Target, a glutathione transferase from Smittium simulii: MSSYKVVYFPVPGRAQIIREILNLAGAKWENSVPNWPADKDAQPFNRLPVLIEAKPDGTEFVLTESSVISRYLASKYGVLSSDSYERARQEQLADQIADSYEAYVIHNYKLKNDESKAELEKTLRFLFSKHESILAANPSGFYHGESISYPDLVLYSLYSQILANNSTDIFNATEAPHMFKLVNKIHNMSAINSINHGL

Starting nanobody: QVQLQESGGGLVQAGGSLRLSCAASGIDIRNQAMAWYRQTPGKQRERIAIIYGALYIRYVDSVKGRFTISRDDAKNTMYLQMNSLIPEDTAVYYCNLLKLDYYDYEQFWGRGTQVTVSS

Structure prediction before any mutation:
Amino acid sequence: MSSYKVVYFPVPGRAQIIREILNLAGAKWENSVPNWPADKDAQPFNRLPVLIEAKPDGTEFVLTESSVISRYLASKYGVLSSDSYERARQEQLADQIADSYEAYVIHNYKLKNDESKAELEKTLRFLFSKHESILAANPSGFYHGESISYPDLVLYSLYSQILANNSTDIFNATEAPHMFKLVNKIHNMSAINSINHGL
Amino acid sequence: QVQLQESGGGLVQAGGSLRLSCAASGIDIRNQAMAWYRQTPGKQRERIAIIYGALYIRYVDSVKGRFTISRDDAKNTMYLQMNSLIPEDTAVYYCNLLKLDYYDYEQFWGRGTQVTVSS
Repeated sequence: MSSYKVVYFPVPGRAQIIREILNLAGAKWENSVPNWPADKDAQPFNRLPVLIEAKPDGTEFVLTESSVISRYLASKYGVLSSDSYERARQEQLADQIADSYEAYVIHNYKLKNDESKAELEKTLRFLFSKHESILAANPSGFYHGESISYPDLVLYSLYSQILANNSTDIFNATEAPHMFKLVNKIHNMSAINSINHGL
Repeated sequence: QVQLQESGGGLVQAGGSLRLSCAASGIDIRNQAMAWYRQTPGKQRERIAIIYGALYIRYVDSVKGRFTISRDDAKNTMYLQMNSLIPEDTAVYYCNLLKLDYYDYEQFWGRGTQVTVSS
């Protein structure tokens, strides 16, 4: 069975979704905290996170780009559907959520002003307006099927970081009752709340 | 230019308490990751506590329940409250800041402050 190293800082950040998938799968993995920027030029594309997979045959597979890593692992561990139509819809939802994640990153780490906060909130209200009914229509409360899947984890990764940084207060039970219920369900899963960030 | 300055170290008897401070200048610490490390002679620096944003706080097992990391955004300062000190806590304590940028990351270190716990 493969084991993994997630090369990233000891914070949720862009690596959070990767750790969520690995923990849910019961995979053997650890964080590897780099010296930065000293280690930057040694990385394949000078960016983090990086996934290092040690395969059972003793060879390594090295992969970069957080969204590529997360989809690779999600497909491998059945968090993305093997049916091409279902997978396409799961990825469609994930990419809509990723637009809000980008607005969160711009607000929280780049612009940090009223205008960037308003842009983040605009993207979130768009998500609420489209995704609340999708979740309401599924009795399980997940985006797809009876169990947790990739778009659920992408949403939680965004929510948990907004909460940690107090970036906005609009992601709540009043404005987004079904999405809020979903992220709290995920938050309370032992595989999620036990994630080791390499401390 | 980013600068981190630790203070509050010193000599304390076992069972005692100290509060370390790390004052930051040249950067707003809001929504950045900050950590306390410690180092004993001949050993590598050990990350012992981290604070990220308002709500993400983690500790190594050896300090859980005894140490509390916190920060005051208005004073641009991180703290480490160290209670129930034992001689094994004797080390140089370093402040670390991870600047989380839109496209990149950068780490900054303080000069360290000595904590000595006498038995």

The site spans the target's Y8–R14 loop, the region around W36 and K40, the helix bearing V105 and Y109, residues L163–N165, and the tail ending at L199. Numbering runs sequentially along each chain, without an antibody scheme. All structures, and all gains or losses in binding, are computed rather than measured. Each mutant is built on and compared with the template, the best design so far.

## Mutant 1

Nanobody A33 grazes target V11, and Y52 packs against target V11 and P12 and hydrogen-bonds to Y109 and N165. A54 pairs backbones with target A164. Is A33N+Y52I+A54S predicted to help, hinder or do neither?

Result: It is a large predicted hindrance. No reliable pose emerges, so the contacts cannot identify a culprit.

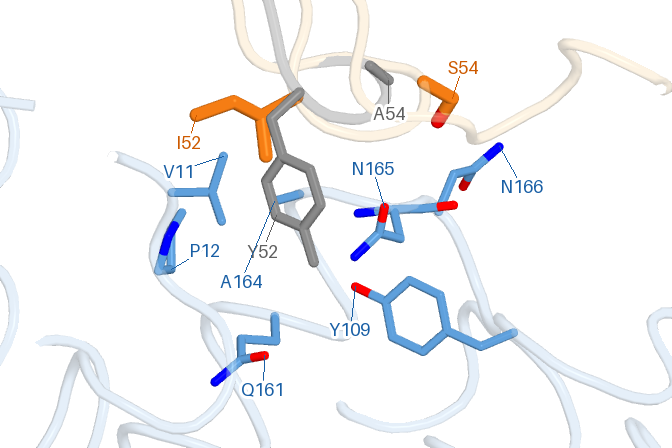
Y52I and A54S near target Y109, A164 and N165, with old side chains gray, new ones orange and target residues blue. These views use one predicted model apiece and draw its polar contacts as dashes; the text counts only contacts that most of the models share.

## Mutant 2

Y52 contacts target Y109 and N165, Y105 lies against target Y8, F9 and W36, and Q107 hydrogen-bonds to target W36's backbone. Does Y52H+Y105M+Q107E improve predicted recognition?

Result: No, predicted recognition worsens. H52 and E107 only brush the target, and M105 keeps just F9. Losing hydrogen bonds at all three positions may explain the decline.

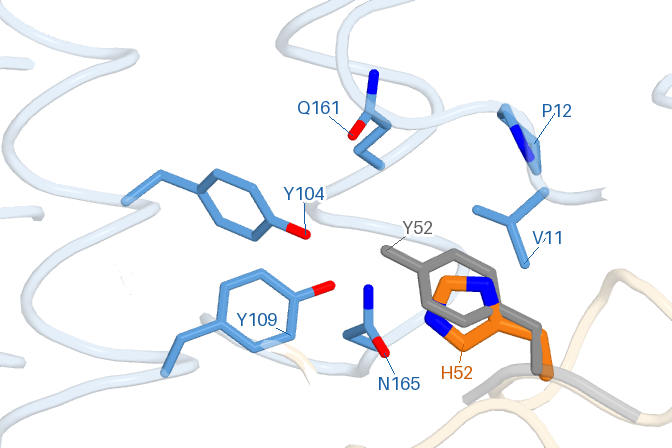
Y52H near target V11, P12, Y109 and N165.

## Mutant 3

N31 touches target N165 and hydrogen-bonds to N108, while Y56 rests on target P12 and hydrogen-bonds to H197. Is N31G+Y56F likely to reinforce the modelled interaction?

Result: No, it likely undermines it. G31 makes little contact, and F56 retains only target P12. Both replacements remove polar groups, and either could be responsible.

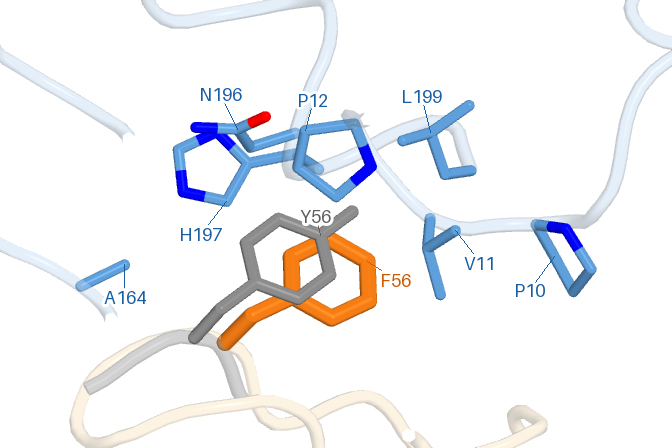
Y56F near target P12 and H197.

## Mutant 4

A54 pairs backbones with target A164, and L100 leans on target Y109. What is the predicted verdict on A54N+L100W?

Result: It is a predicted help, and becomes the template. N54 keeps the backbone bond, while W100 reaches target R14, V105 and Y109. The broad indole plausibly covers more surface than leucine, though its contribution is not isolated.

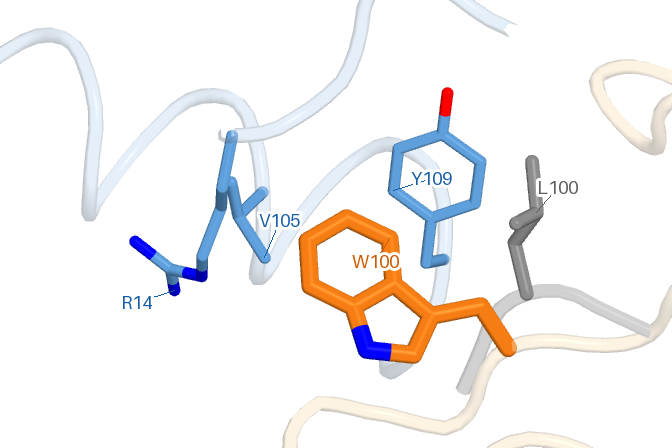
L100W among target R14, V105 and Y109.

## Mutant 5

Y59 and Y103 skim target L199 and R47, respectively. Y105 packs against target Y8 and F9, hydrogen-bonding to Y8. Does Y59I+Y103W+Y105Q improve predicted recognition?

Result: No, predicted recognition worsens greatly, leaving no dependable pose. Y105 had the most contact to lose, making its replacement a reasonable suspect.

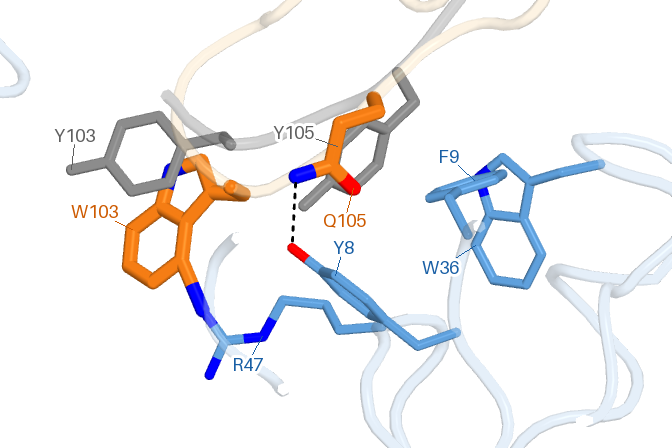
Y105Q and Y103W near target Y8, F9, W36 and R47.

## Mutant 6

Y56 lies against target P12 and H197, D104 forms a salt bridge with target K40, and Y105 meets target Y8 and F9. Should Y56Q+D104E+Y105L strengthen the modelled interaction?

Result: No, it likely weakens it severely, and the pose is uncertain. E104 preserves the charge, so removing two aromatic rings may matter more.

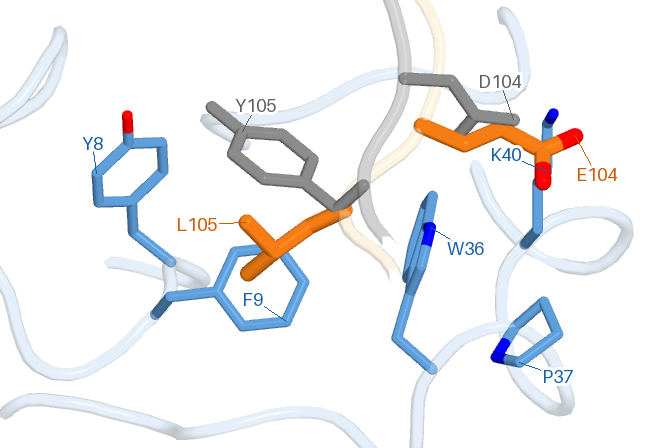
Y105L and D104E, overlaid on the template's pose, near target Y8, F9 and K40.

## Mutant 7

Y52 hydrogen-bonds to target Y104 and Y109, W100 covers target R14, V105 and Y109, and Y105 contacts target Y8 and F9. Would Y52R+W100V+Y105E help or hinder predicted binding, or neither?

Result: It hinders predicted binding greatly, with no convincing pose. Exchanging three aromatics for charged or smaller residues probably sacrifices too much packing.

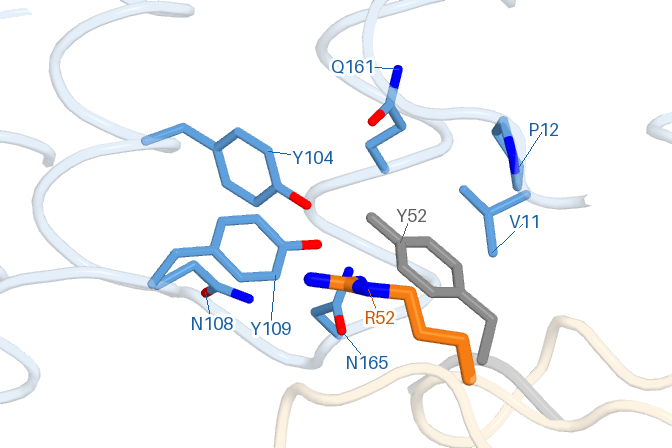
Y52R, overlaid on the template's pose, near target V11, Y104 and Y109.

## Mutant 8

Y56 packs against target P12 and H197, while Y59 grazes target L199. Is recognition predicted to improve with Y56N+Y59T?

Result: No, it is predicted to worsen. T59 still grazes target L199, but N56 merely brushes A164, and nanobody L55 loses its backbone bond to that residue. Asparagine may be too short to replace the ring's contacts.

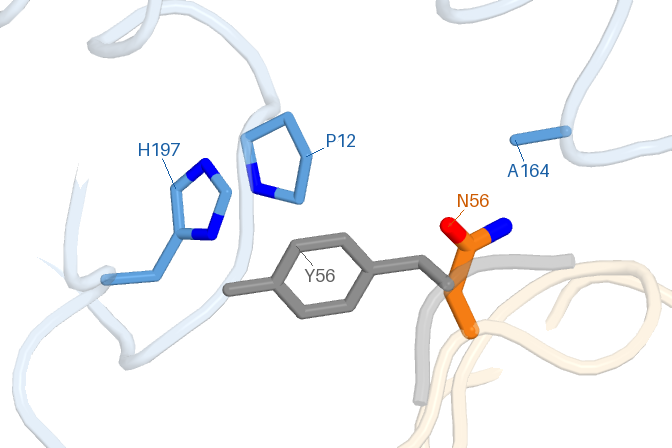
Y56N near target P12, A164 and H197.

## Mutant 9

Q32 lightly touches target Y109 and K112, and N54 pairs backbones with target A164. Is Q32W+N54Q likely to reinforce the modelled interaction?

Result: No, it likely undermines it. W32 adds no substantial contact, the pose shifts, and both Q54 and L55 lack the backbone bonds to target A164. The extra bulk may disturb this close approach.

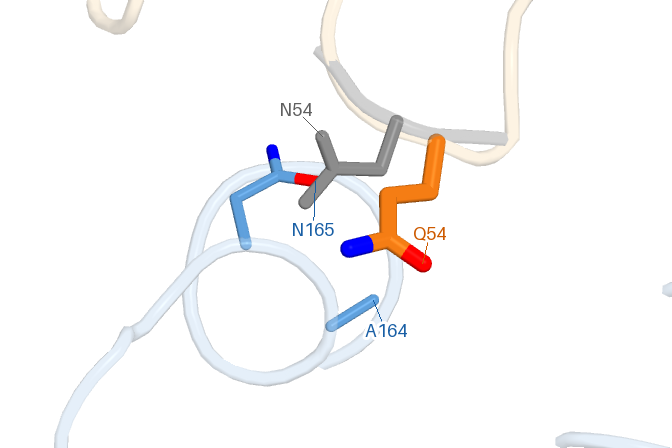
N54Q near target A164 and N165, with the old nanobody overlaid on the new pose.

## Mutant 10

Y52 contacts target V11, P12, Y104 and Y109, and Y59 skims target L199. Y105 meets target F9 and hydrogen-bonds to Y8. Is Y52E+Y59S+Y105F a predicted help, a hindrance or neither?

Result: It is a predicted help, and becomes the template. E52 keeps a hydrogen bond to target Y109, S59 remains peripheral, and F105 packs against target Y8, F9 and L48. Nanobody Y56 gains a bond to target P10's backbone. Carboxylate is a good acceptor for a tyrosine hydroxyl, and phenylalanine may suit the hydrophobic patch, but the credit cannot be divided.

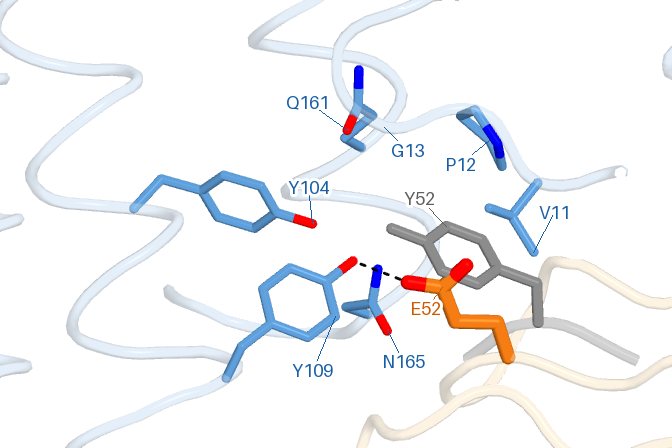
Y52E near target V11, P12, Y104 and Y109.

## Mutant 11

F105 nestles against target Y8, F9 and L48. Q107 touches target F9 and hydrogen-bonds to W36's backbone. Does F105Y+Q107F improve predicted recognition?

Result: No, predicted recognition worsens. F107 spreads across target F9, P10, V33 and W36 but cannot make the side-chain hydrogen bond, and Y105 retains only F9. The new packing apparently fails to repay those losses.

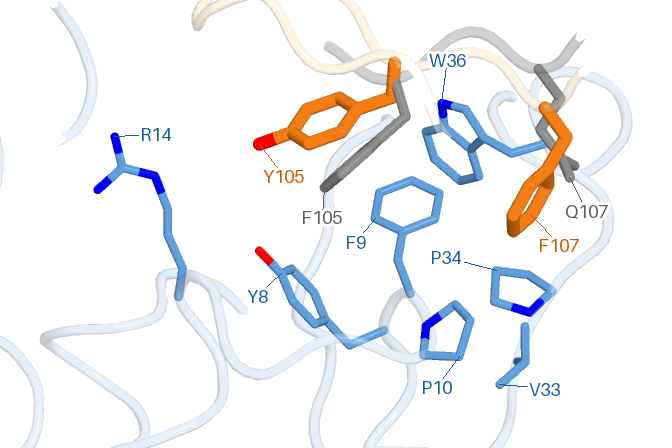
F105Y and Q107F near target Y8, F9, V33 and W36.

## Mutant 12

Y56 packs against target V11 and P12 and hydrogen-bonds to H197 and P10's backbone. Y103 brushes target R47 and K110. Should Y56S+Y103H reinforce the modelled interaction?

Result: No, it likely undermines it badly. H103 gains a backbone bond to target R47, but S56 has no stable contact and nanobody E52 loses target Y109. Vacating the tyrosine's space may loosen CDR2.

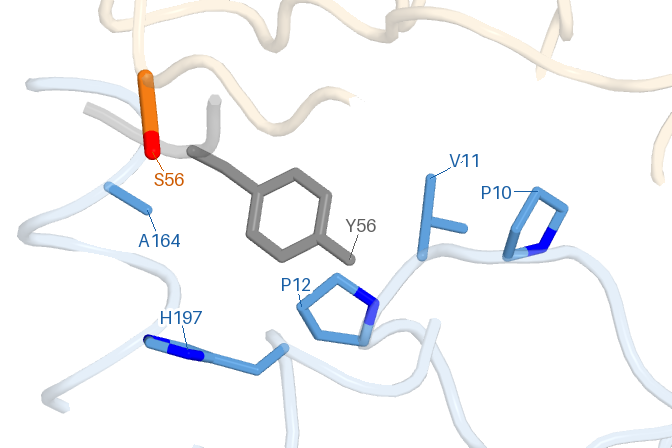
Y56S near target P10, V11, P12 and H197.

## Mutant 13

R30's backbone bonds to target K112. L55 rests on target L163 and A164, pairing backbones with the latter, and F105 meets target Y8, F9 and L48. What is the predicted verdict on R30N+L55I+F105Q?

Result: It is a large predicted hindrance. N30 keeps its bond, but I55 loses target L163 and the backbone pairing. Q105 gains a backbone bond to target W36 while giving up Y8 and L48. Poorer hydrophobic packing at both positions is a plausible cause.

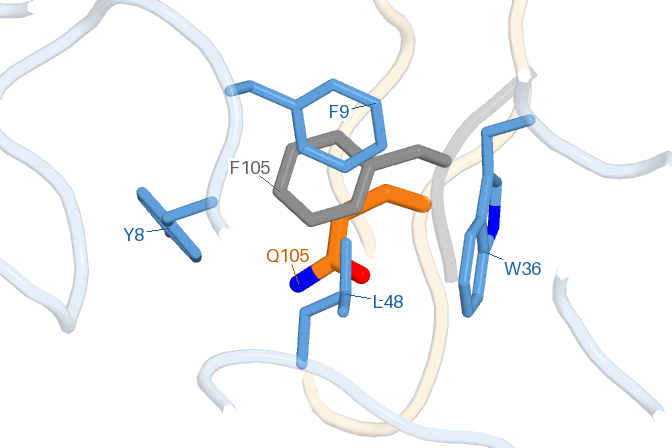
F105Q near target Y8, F9, W36 and L48.

## Mutant 14

L55 contacts target L163 and A164, and L98 leans on target F9. Does L55V+L98T improve predicted recognition?

Result: No, predicted recognition worsens sharply. T98 still reaches target F9, whereas V55, like I55, loses L163 and the backbone bond to A164. Branching close to the backbone may fit poorly here, although neither replacement at 55 is tested alone.

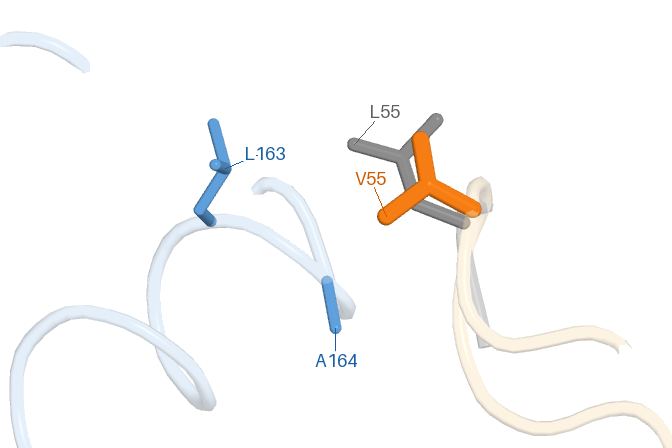
L55V beside target L163 and A164.

## Mutant 15

G53 skims target A164 and N165, and S59 skims L199. Y102 packs against target V105 and I106 and hydrogen-bonds to E102. Is G53N+S59D+Y102D likely to strengthen the modelled interaction?

Result: No, it likely weakens it greatly. N53 gains a hydrogen bond to target N165, and D59 loses touch. D102 forms a salt bridge with target R14 but leaves I106 and sits near the like-charged E102. Repulsion and lost packing may outweigh the new bonds.

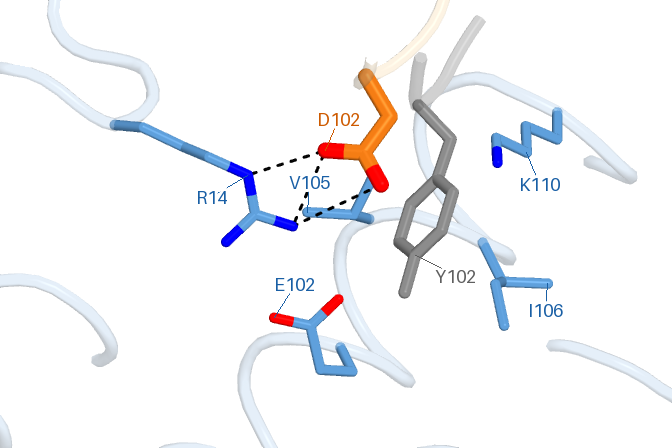
Y102D among target R14, E102, V105 and I106.

## Mutant 16

Y56 contacts target P10–P12 and H197, and W100 covers target R14, V105 and Y109. D104 bonds to target W36 and K40. Does Y56I+W100I+D104N help or hinder predicted binding, or neither?

Result: Neither, really: predicted binding is about the same, and the template stays. I56 makes no lasting contact, I100 keeps only target Y109, and N104 just grazes K40. Nanobody R47, I50 and E52 gain contacts, but these do not clearly explain why so many losses are tolerated.

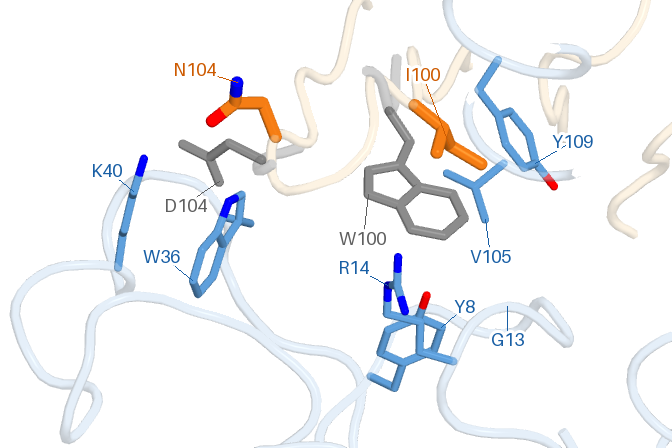
W100I and D104N near target R14, W36, K40, V105 and Y109.

## What the target asks for

The best design is mutant 10, carrying Y52E+A54N+Y59S+L100W+Y105F. Its modelled interface is confident, and it is predicted to bind far better than the starting nanobody.

Final sequence: QVQLQESGGGLVQAGGSLRLSCAASGIDIRNQAMAWYRQTPGKQRERIAIIEGNLYIRSVDSVKGRFTISRDDAKNTMYLQMNSLIPEDTAVYYCNLLKWDYYDFEQFWGRGTQVTVSS

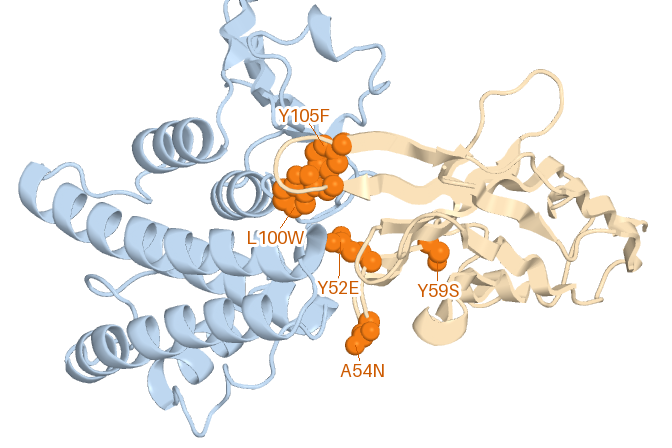
The final complex, with the target pale blue, the nanobody pale orange and side chains that differ from the start as orange spheres.

The predictions favor aromatic packing from CDR3: phenylalanine at 105 against target Y8, F9 and L48, and tyrosine at 102 against target V105 and I106. In CDR2 they favor glutamate at 52 bonding to target Y109, and leucine at 55 against L163, with the backbones of 54 and 55 paired to target A164. N31 and Q107 supply hydrogen bonds to target N108 and W36, while framework R47 and V60, together with I50, hold the target's tail.

Y56, W100 and D104 make extensive contacts, yet replacing them together changes predicted binding little, so none is established as essential. Since replacements always come in groups, the cautions are also tentative. The predictions disfavor nonaromatic residues at 105, valine or isoleucine at 55, serine or asparagine at 56, aspartate at 102 beside target E102, and changes that break the backbone pairing with target A164.